Biochemist: The target is a fibronectin type-III domain from the human collagen alpha-1(VII) chain: PVRTVHVTQASSSSVTITWTRVPGATGYRVSWHSAHGPEKSQLVSGEATVAELDGLEPDTEYTVHVRAHVAGVDGPPASVVVRTAPEP

The starting binder is an antibody Fv, numbered sequentially along each chain: VH: EVQLVESGGGLVQPGGSLRLSCAASGFTISNSGIHWVRQAPGKGLEWVAYIFVKFNIIYYADSVKGRFTISADTSKNTAYLQMNSLRAEDTAVYYCARERYENGYFYYYLLYWGQGTLVTVSS VL: DIQMTQSPSSLSASVGDRVTITCRASQSISSFVAWYQQKPGKAPKLLIYSNTYLQSGVPSRFSGSRSGTDFTLTISSLQPEDFATYYCQQFDKGRITFGQGTKVEIK

Co-folded model of the target and the binder:
């Protein structure tokens, strides 16, 4: 399972996150939502330890989850809460 | 225009095998996820399997795990469901479906559906 | 496993009636539900996504809402083309679960 997720950058419309690679993962599911918006996700390779989330609303709090896909199932998420910067 | 067309259904005896195809057009499956959903006659919808083709990330329903294999051939823009050790309860119309995408991100709901292919498993 | 319990399993209604269909999740792991309409011999059609969002091309008489683990599809004034079976859908851990369906029939 993913142990930690960190925010490395946040702008008014994007967030970059990193996580520790999970041995044996064939992929990762990165998902995010605000209180009001629909949940979005992307699937990335098992080699990935970084993802950029684009198209975010400014000055908005997002909850981000990262789950490793191992042996045909998604594991428990590691999560982080981040607020995008105000519109420039 | 996004379209999905299933084929390969038919009559098969219990314990037999059958391969379904889902031919896609209007998008490339290499950057997409494909679901299989089935519906037994007179019954509700049952999700079966999913593949995200680019990274070969695969999920199965517990009812089919170990018996069914989902795969894709990007050169033919086609997904497949190999069904082995078939049982009477596998009798259903099988649909393939695709999630809604927005700028490379997806929501977990099925916007595009094929018209289905009937699989009948009968002794 | 997440279970989606849909109620009622069927209902009879007249054109112009307000119709309400409910799905209850066995636990609140996902906050987001989709609703589908299916007519005999046809594939399901997406109506509502993420609880409340109307899919493009779906009439505004359809709406969705959530209260706790209860998710609701409402048809404000039933039309002849709305007689169909409706399914809710949830996503959890890479897997999709459908409710058992609600058949809406002409009274």

Where do they meet?

Structural biologist: VH covers the target's strand from K40 to S45 and neighbouring residues, including R29 and H69, while VL meets the loop around P38. Binder residues will carry VH or VL, and the rest are the target's. Every structure and outcome here is computed, with each design judged at its predicted interface, and none is measured.

Biochemist: What does VH F106L do? This CDR-H3 phenylalanine lies against Q42 and L43, and its backbone hydrogen-bonds to that of S41.

Structural biologist: The variant ranks level with the start, which remains the parent, our best design so far. Leucine keeps the backbone bond and L43, though it loses Q42, and VH Y105 stops packing against D54. A smaller hydrophobic side chain apparently suffices.

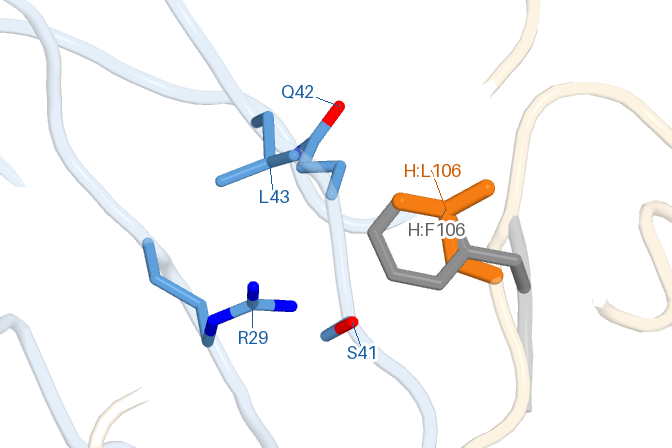
VH F106L near target R29, S41, Q42 and L43, with the old side chain gray, the new one orange and target residues blue. Only one of the repeated predictions is pictured each time, with dashes for its possible hydrogen bonds; some don't hold up in repeat predictions, and the text doesn't count them.

Biochemist: VH F52, in CDR-H2, also rests on L43. What about F52M?

Structural biologist: It ranks far lower. The prediction cannot place this variant reliably, so there are no new contacts to interpret. Perhaps flexible methionine cannot supply the flat, rigid surface of the ring.

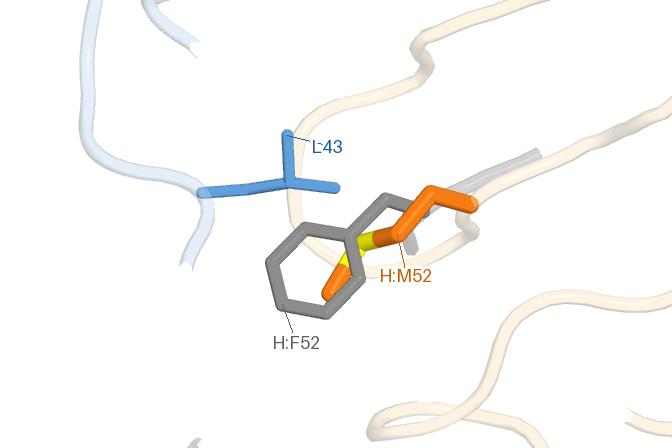
VH F52M beside target L43.

Biochemist: And VH I29L, in CDR-H1, where isoleucine has no consistent contact with the target?

Structural biologist: That is a better predicted binder and becomes the parent. Leucine makes no consistent contact either, so its contacts don't explain the gain. Moving the side chain's branch point might alter how the nearby loops are supported.

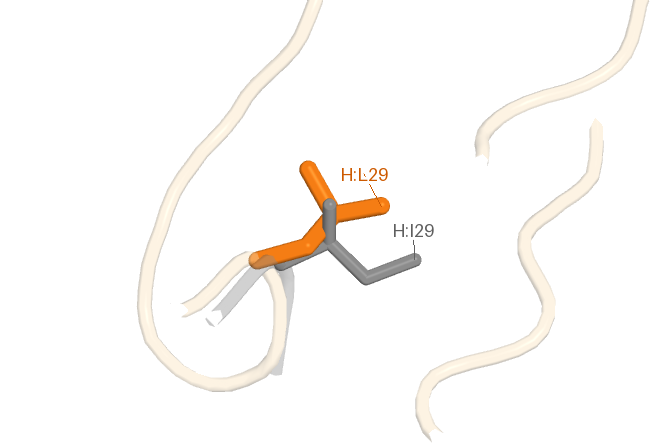
VH I29L, with no target residue near enough to show.

Biochemist: VL K93, in CDR-L3, only grazes R67 and D74. How does K93F fare?

Structural biologist: It ranks lower. The ring reaches R29, H65, R67 and P77, and some contacts appear elsewhere, including a hydrogen bond from VH Y50 to R29. But VH Y50 leaves L43, VH I58 loses its backbone bond to H69, and VH Y59 its bond to R29. The new packing seems to come at the expense of CDR-H2.

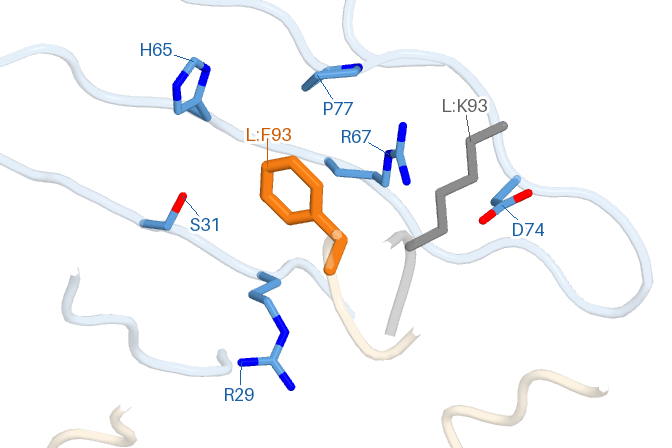
VL K93F among target R29, S31, H65, R67, D74 and P77.

Biochemist: VH I58 bonds to H69 through its backbone. What happens with I58Y?

Structural biologist: The replacement is predicted to destabilize the complex. The backbone bond survives, but VL Y53 loses a hydrogen bond to the H36 backbone, while VL F32 picks up G37. The bulky ring may shift the Fv's seating, though the link to these distant changes is unclear.

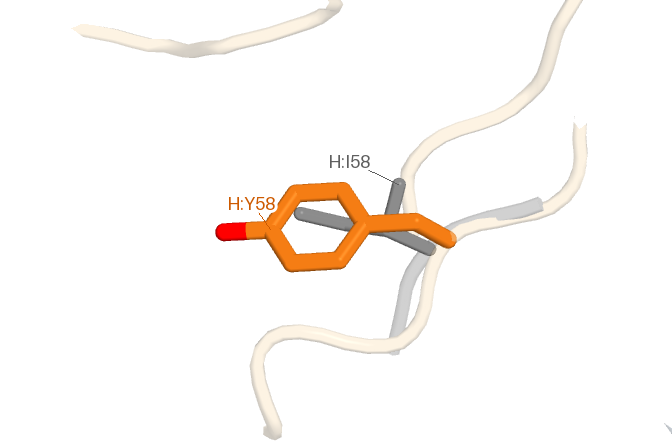
VH I58Y, with no target residue within drawing range.

Biochemist: Besides that bond, VL Y53 in CDR-L2 lies along H36, G37 and P38. What does Y53F give?

Structural biologist: Essentially the same ranking, so the parent stays. Phenylalanine loses H36 but still covers G37 and P38. The hydroxyl therefore seems to add little, perhaps because water can satisfy that backbone equally well.

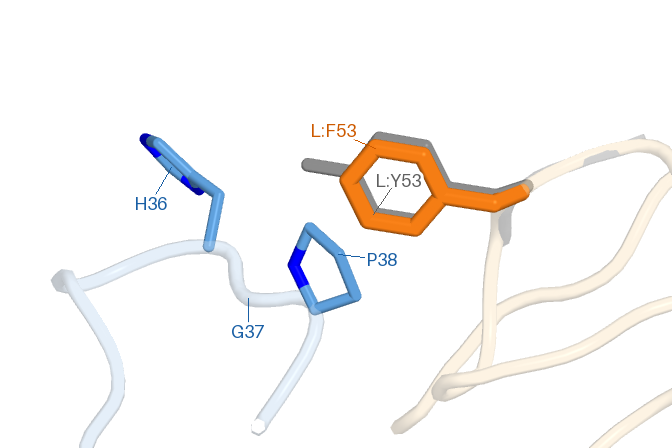
VL Y53F alongside target H36, G37 and P38.

Biochemist: Nearby, VL S50 touches P38. And S50N?

Structural biologist: A poorer predicted binder. Asparagine still touches P38, but VH Y105 loses its hydrogen bond to the E52 backbone, and VH F106 its packing against S41. The larger side chain may crowd this spot and nudge CDR-H3.

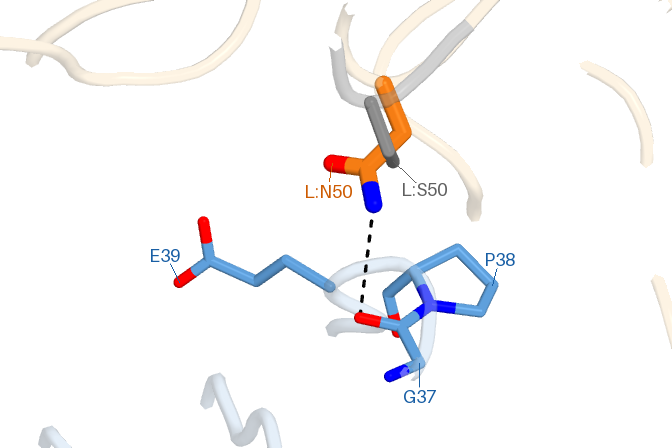
VL S50N near target G37, P38 and E39.

Biochemist: In the parent, VH E102 of CDR-H3 forms a salt bridge with K40. How does E102F compare?

Structural biologist: It ranks lower. Phenylalanine finds no lasting partner on the target. VH Y105 also loses its E52 bond and D54 packing, and VH F106 its S41 packing. The charge pair probably helps hold the loop in position.

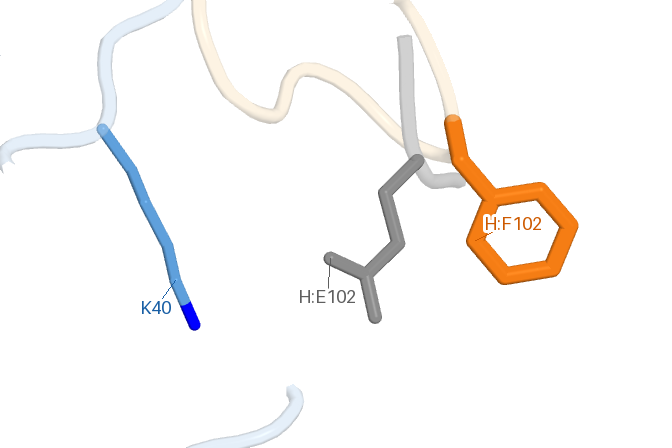
VH E102F near target K40.

Biochemist: VH Y107 rests against P38 and K40. What comes of Y107N?

Structural biologist: This is predicted to destabilize the complex. Asparagine merely brushes E39. VH Y108 gains a hydrogen bond to E39, but VH F106 loses its backbone bond to S41, and VH Y105 its E52 bond and D54 packing. A broad ring suits proline and lysine's hydrocarbon stem, and likely braces the loop as a short amide cannot.

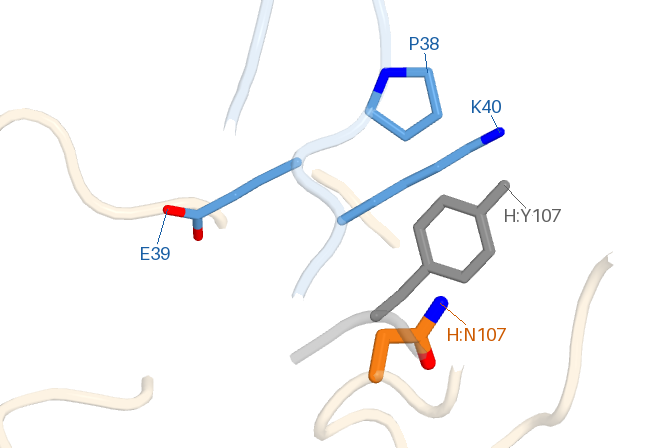
VH Y107N with target P38, E39 and K40.

Biochemist: Returning to the glutamate paired with K40, what about VH E102R?

Structural biologist: It too ranks below the parent. Arginine makes no stable target contact, and VH Y105 again loses its E52 bond and D54 packing. Repulsion from K40 could contribute, but neutral phenylalanine also ranks lower, so the missing salt bridge is the simpler explanation.

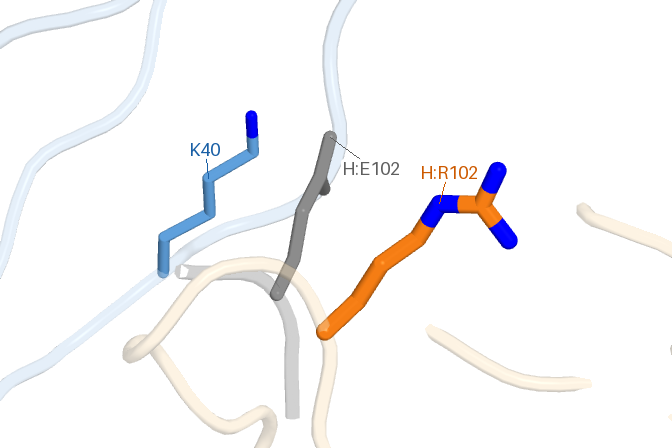
VH E102R near target K40.

Biochemist: And VH F52V, at the phenylalanine lying on L43?

Structural biologist: A much poorer predicted binder. Valine still reaches L43, and VL D92 gains a salt bridge to R67. However, VH Y50 loses L43, VH I57 loses G27, and VH I58 loses its H69 bond. Taken with methionine, this suggests that hydrophobicity alone is insufficient, and that the ring organizes its CDR-H2 neighbours.

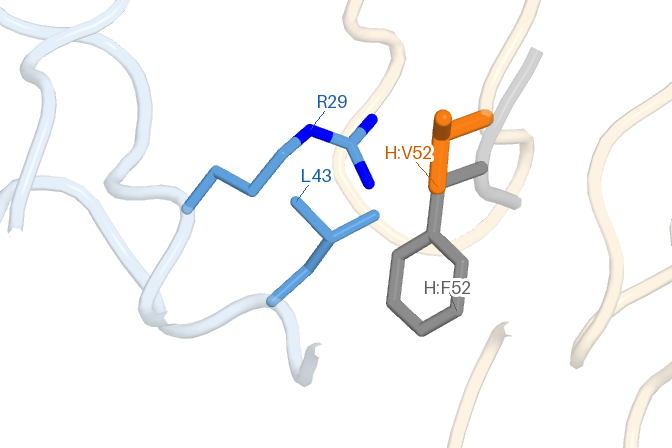
VH F52V with target R29 and L43.

Biochemist: What does VL Y53Q do, where tyrosine bonds to H36 and covers the loop through P38?

Structural biologist: The variant ranks lower. Glutamine has only a glancing contact with H36, and VH Y105 loses its E52 bond. Since phenylalanine is tolerated, ring packing against G37 and P38 is probably what counts.

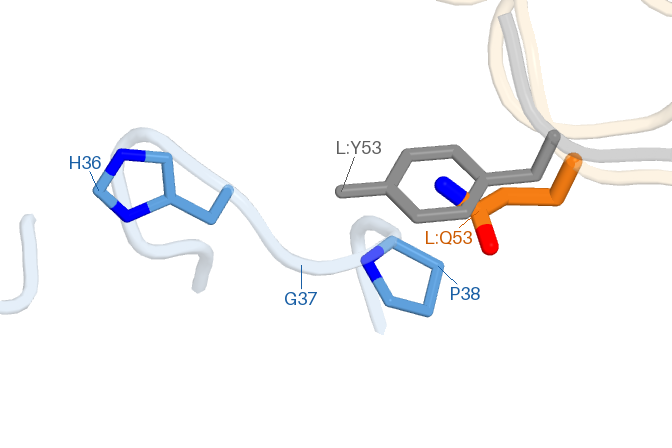
VL Y53Q alongside target H36, G37 and P38.

Biochemist: VH Y108, in CDR-H3, lies against R29, E39 and S41 and hydrogen-bonds to S41. How does Y108D fare?

Structural biologist: It is predicted to stabilize the complex, and this variant, which retains VH I29L, becomes the parent. Aspartate keeps a hydrogen bond to S41 and forms a salt bridge with R29. That pairing apparently outweighs both the lost ring and the negative charge of nearby E39.

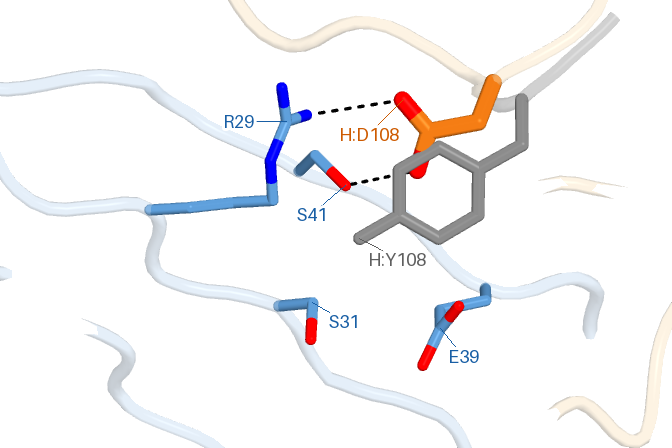
VH Y108D among target R29, S31, E39 and S41.

Biochemist: In this parent, VL Y53 bonds to the H36 backbone and touches P38. What does Y53F do here?

Structural biologist: The ranking hardly moves, and tyrosine stays. Phenylalanine gives up the hydrogen bond and sits against G37 and P38, so the hydroxyl looks dispensable in this background too.

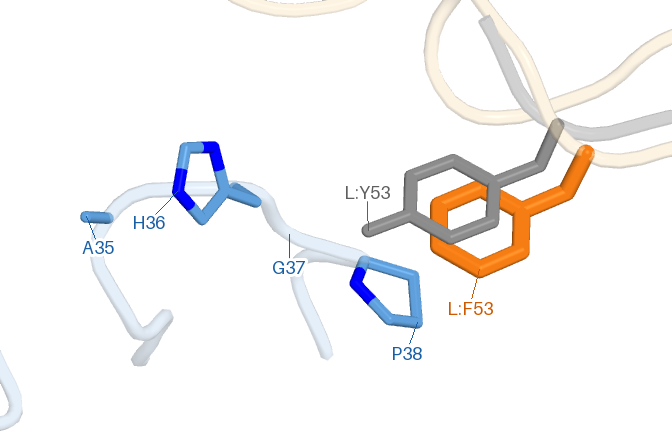
VL Y53F near target A35, H36, G37 and P38.

Biochemist: And VH I58V, at the residue whose backbone bonds to H69?

Structural biologist: It ranks about even with the parent, which is kept. The bond persists, as it needs no particular side chain. Valine is compact and branched like isoleucine, which may be why it is tolerated where tyrosine is not.

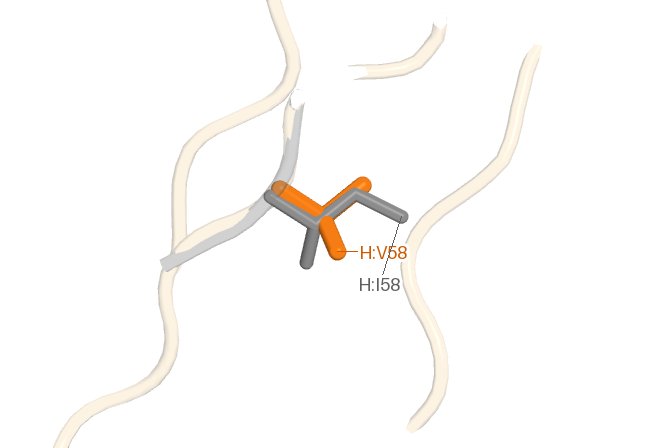
VH I58V, with no target residue close enough to appear.

Biochemist: Which design comes out best overall?

Structural biologist: The one carrying VH I29L/Y108D, which ranks far higher than the start and has a confidently predicted interface: VH: EVQLVESGGGLVQPGGSLRLSCAASGFTLSNSGIHWVRQAPGKGLEWVAYIFVKFNIIYYADSVKGRFTISADTSKNTAYLQMNSLRAEDTAVYYCARERYENGYFYDYLLYWGQGTLVTVSS VL: DIQMTQSPSSLSASVGDRVTITCRASQSISSFVAWYQQKPGKAPKLLIYSNTYLQSGVPSRFSGSRSGTDFTLTISSLQPEDFATYYCQQFDKGRITFGQGTKVEIK

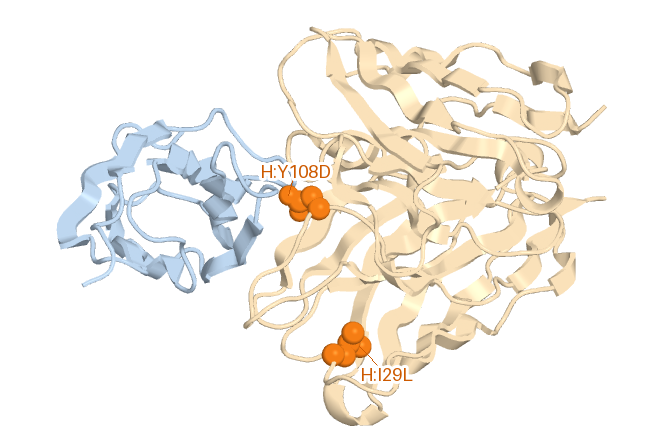
The whole final complex, with the target pale blue, the binder pale orange and the side chains that differ from the start as orange spheres.

Biochemist: So what does this target want from a binder?

Structural biologist: The predictions favor a hydrophobic cluster around L43, with phenylalanine at VH 52, accompanied by VH Y50, F55 and I57. Phenylalanine or leucine serves at VH 106, whose backbone pairs with S41. They also favor acidic partners for the target's basic residues: glutamate at VH 102 for K40, and aspartate at VH 108 for R29. Around P38 they favor rings, at VH 107 and VL 53, and a small serine at VL 50.

Away from the target, leucine is preferred to isoleucine at VH 29. VH Y59 and Y105 make hydrogen bonds in the final model, but neither is varied, so their side-chain needs remain open.

The changes to avoid are trading those key rings for smaller or flexible side chains, removing the charge at VH 102, and adding bulk at VH 58, VL 50 or VL 93. In these predictions, extra contacts can be a poor bargain when they disturb the ones CDR-H2 and CDR-H3 already make.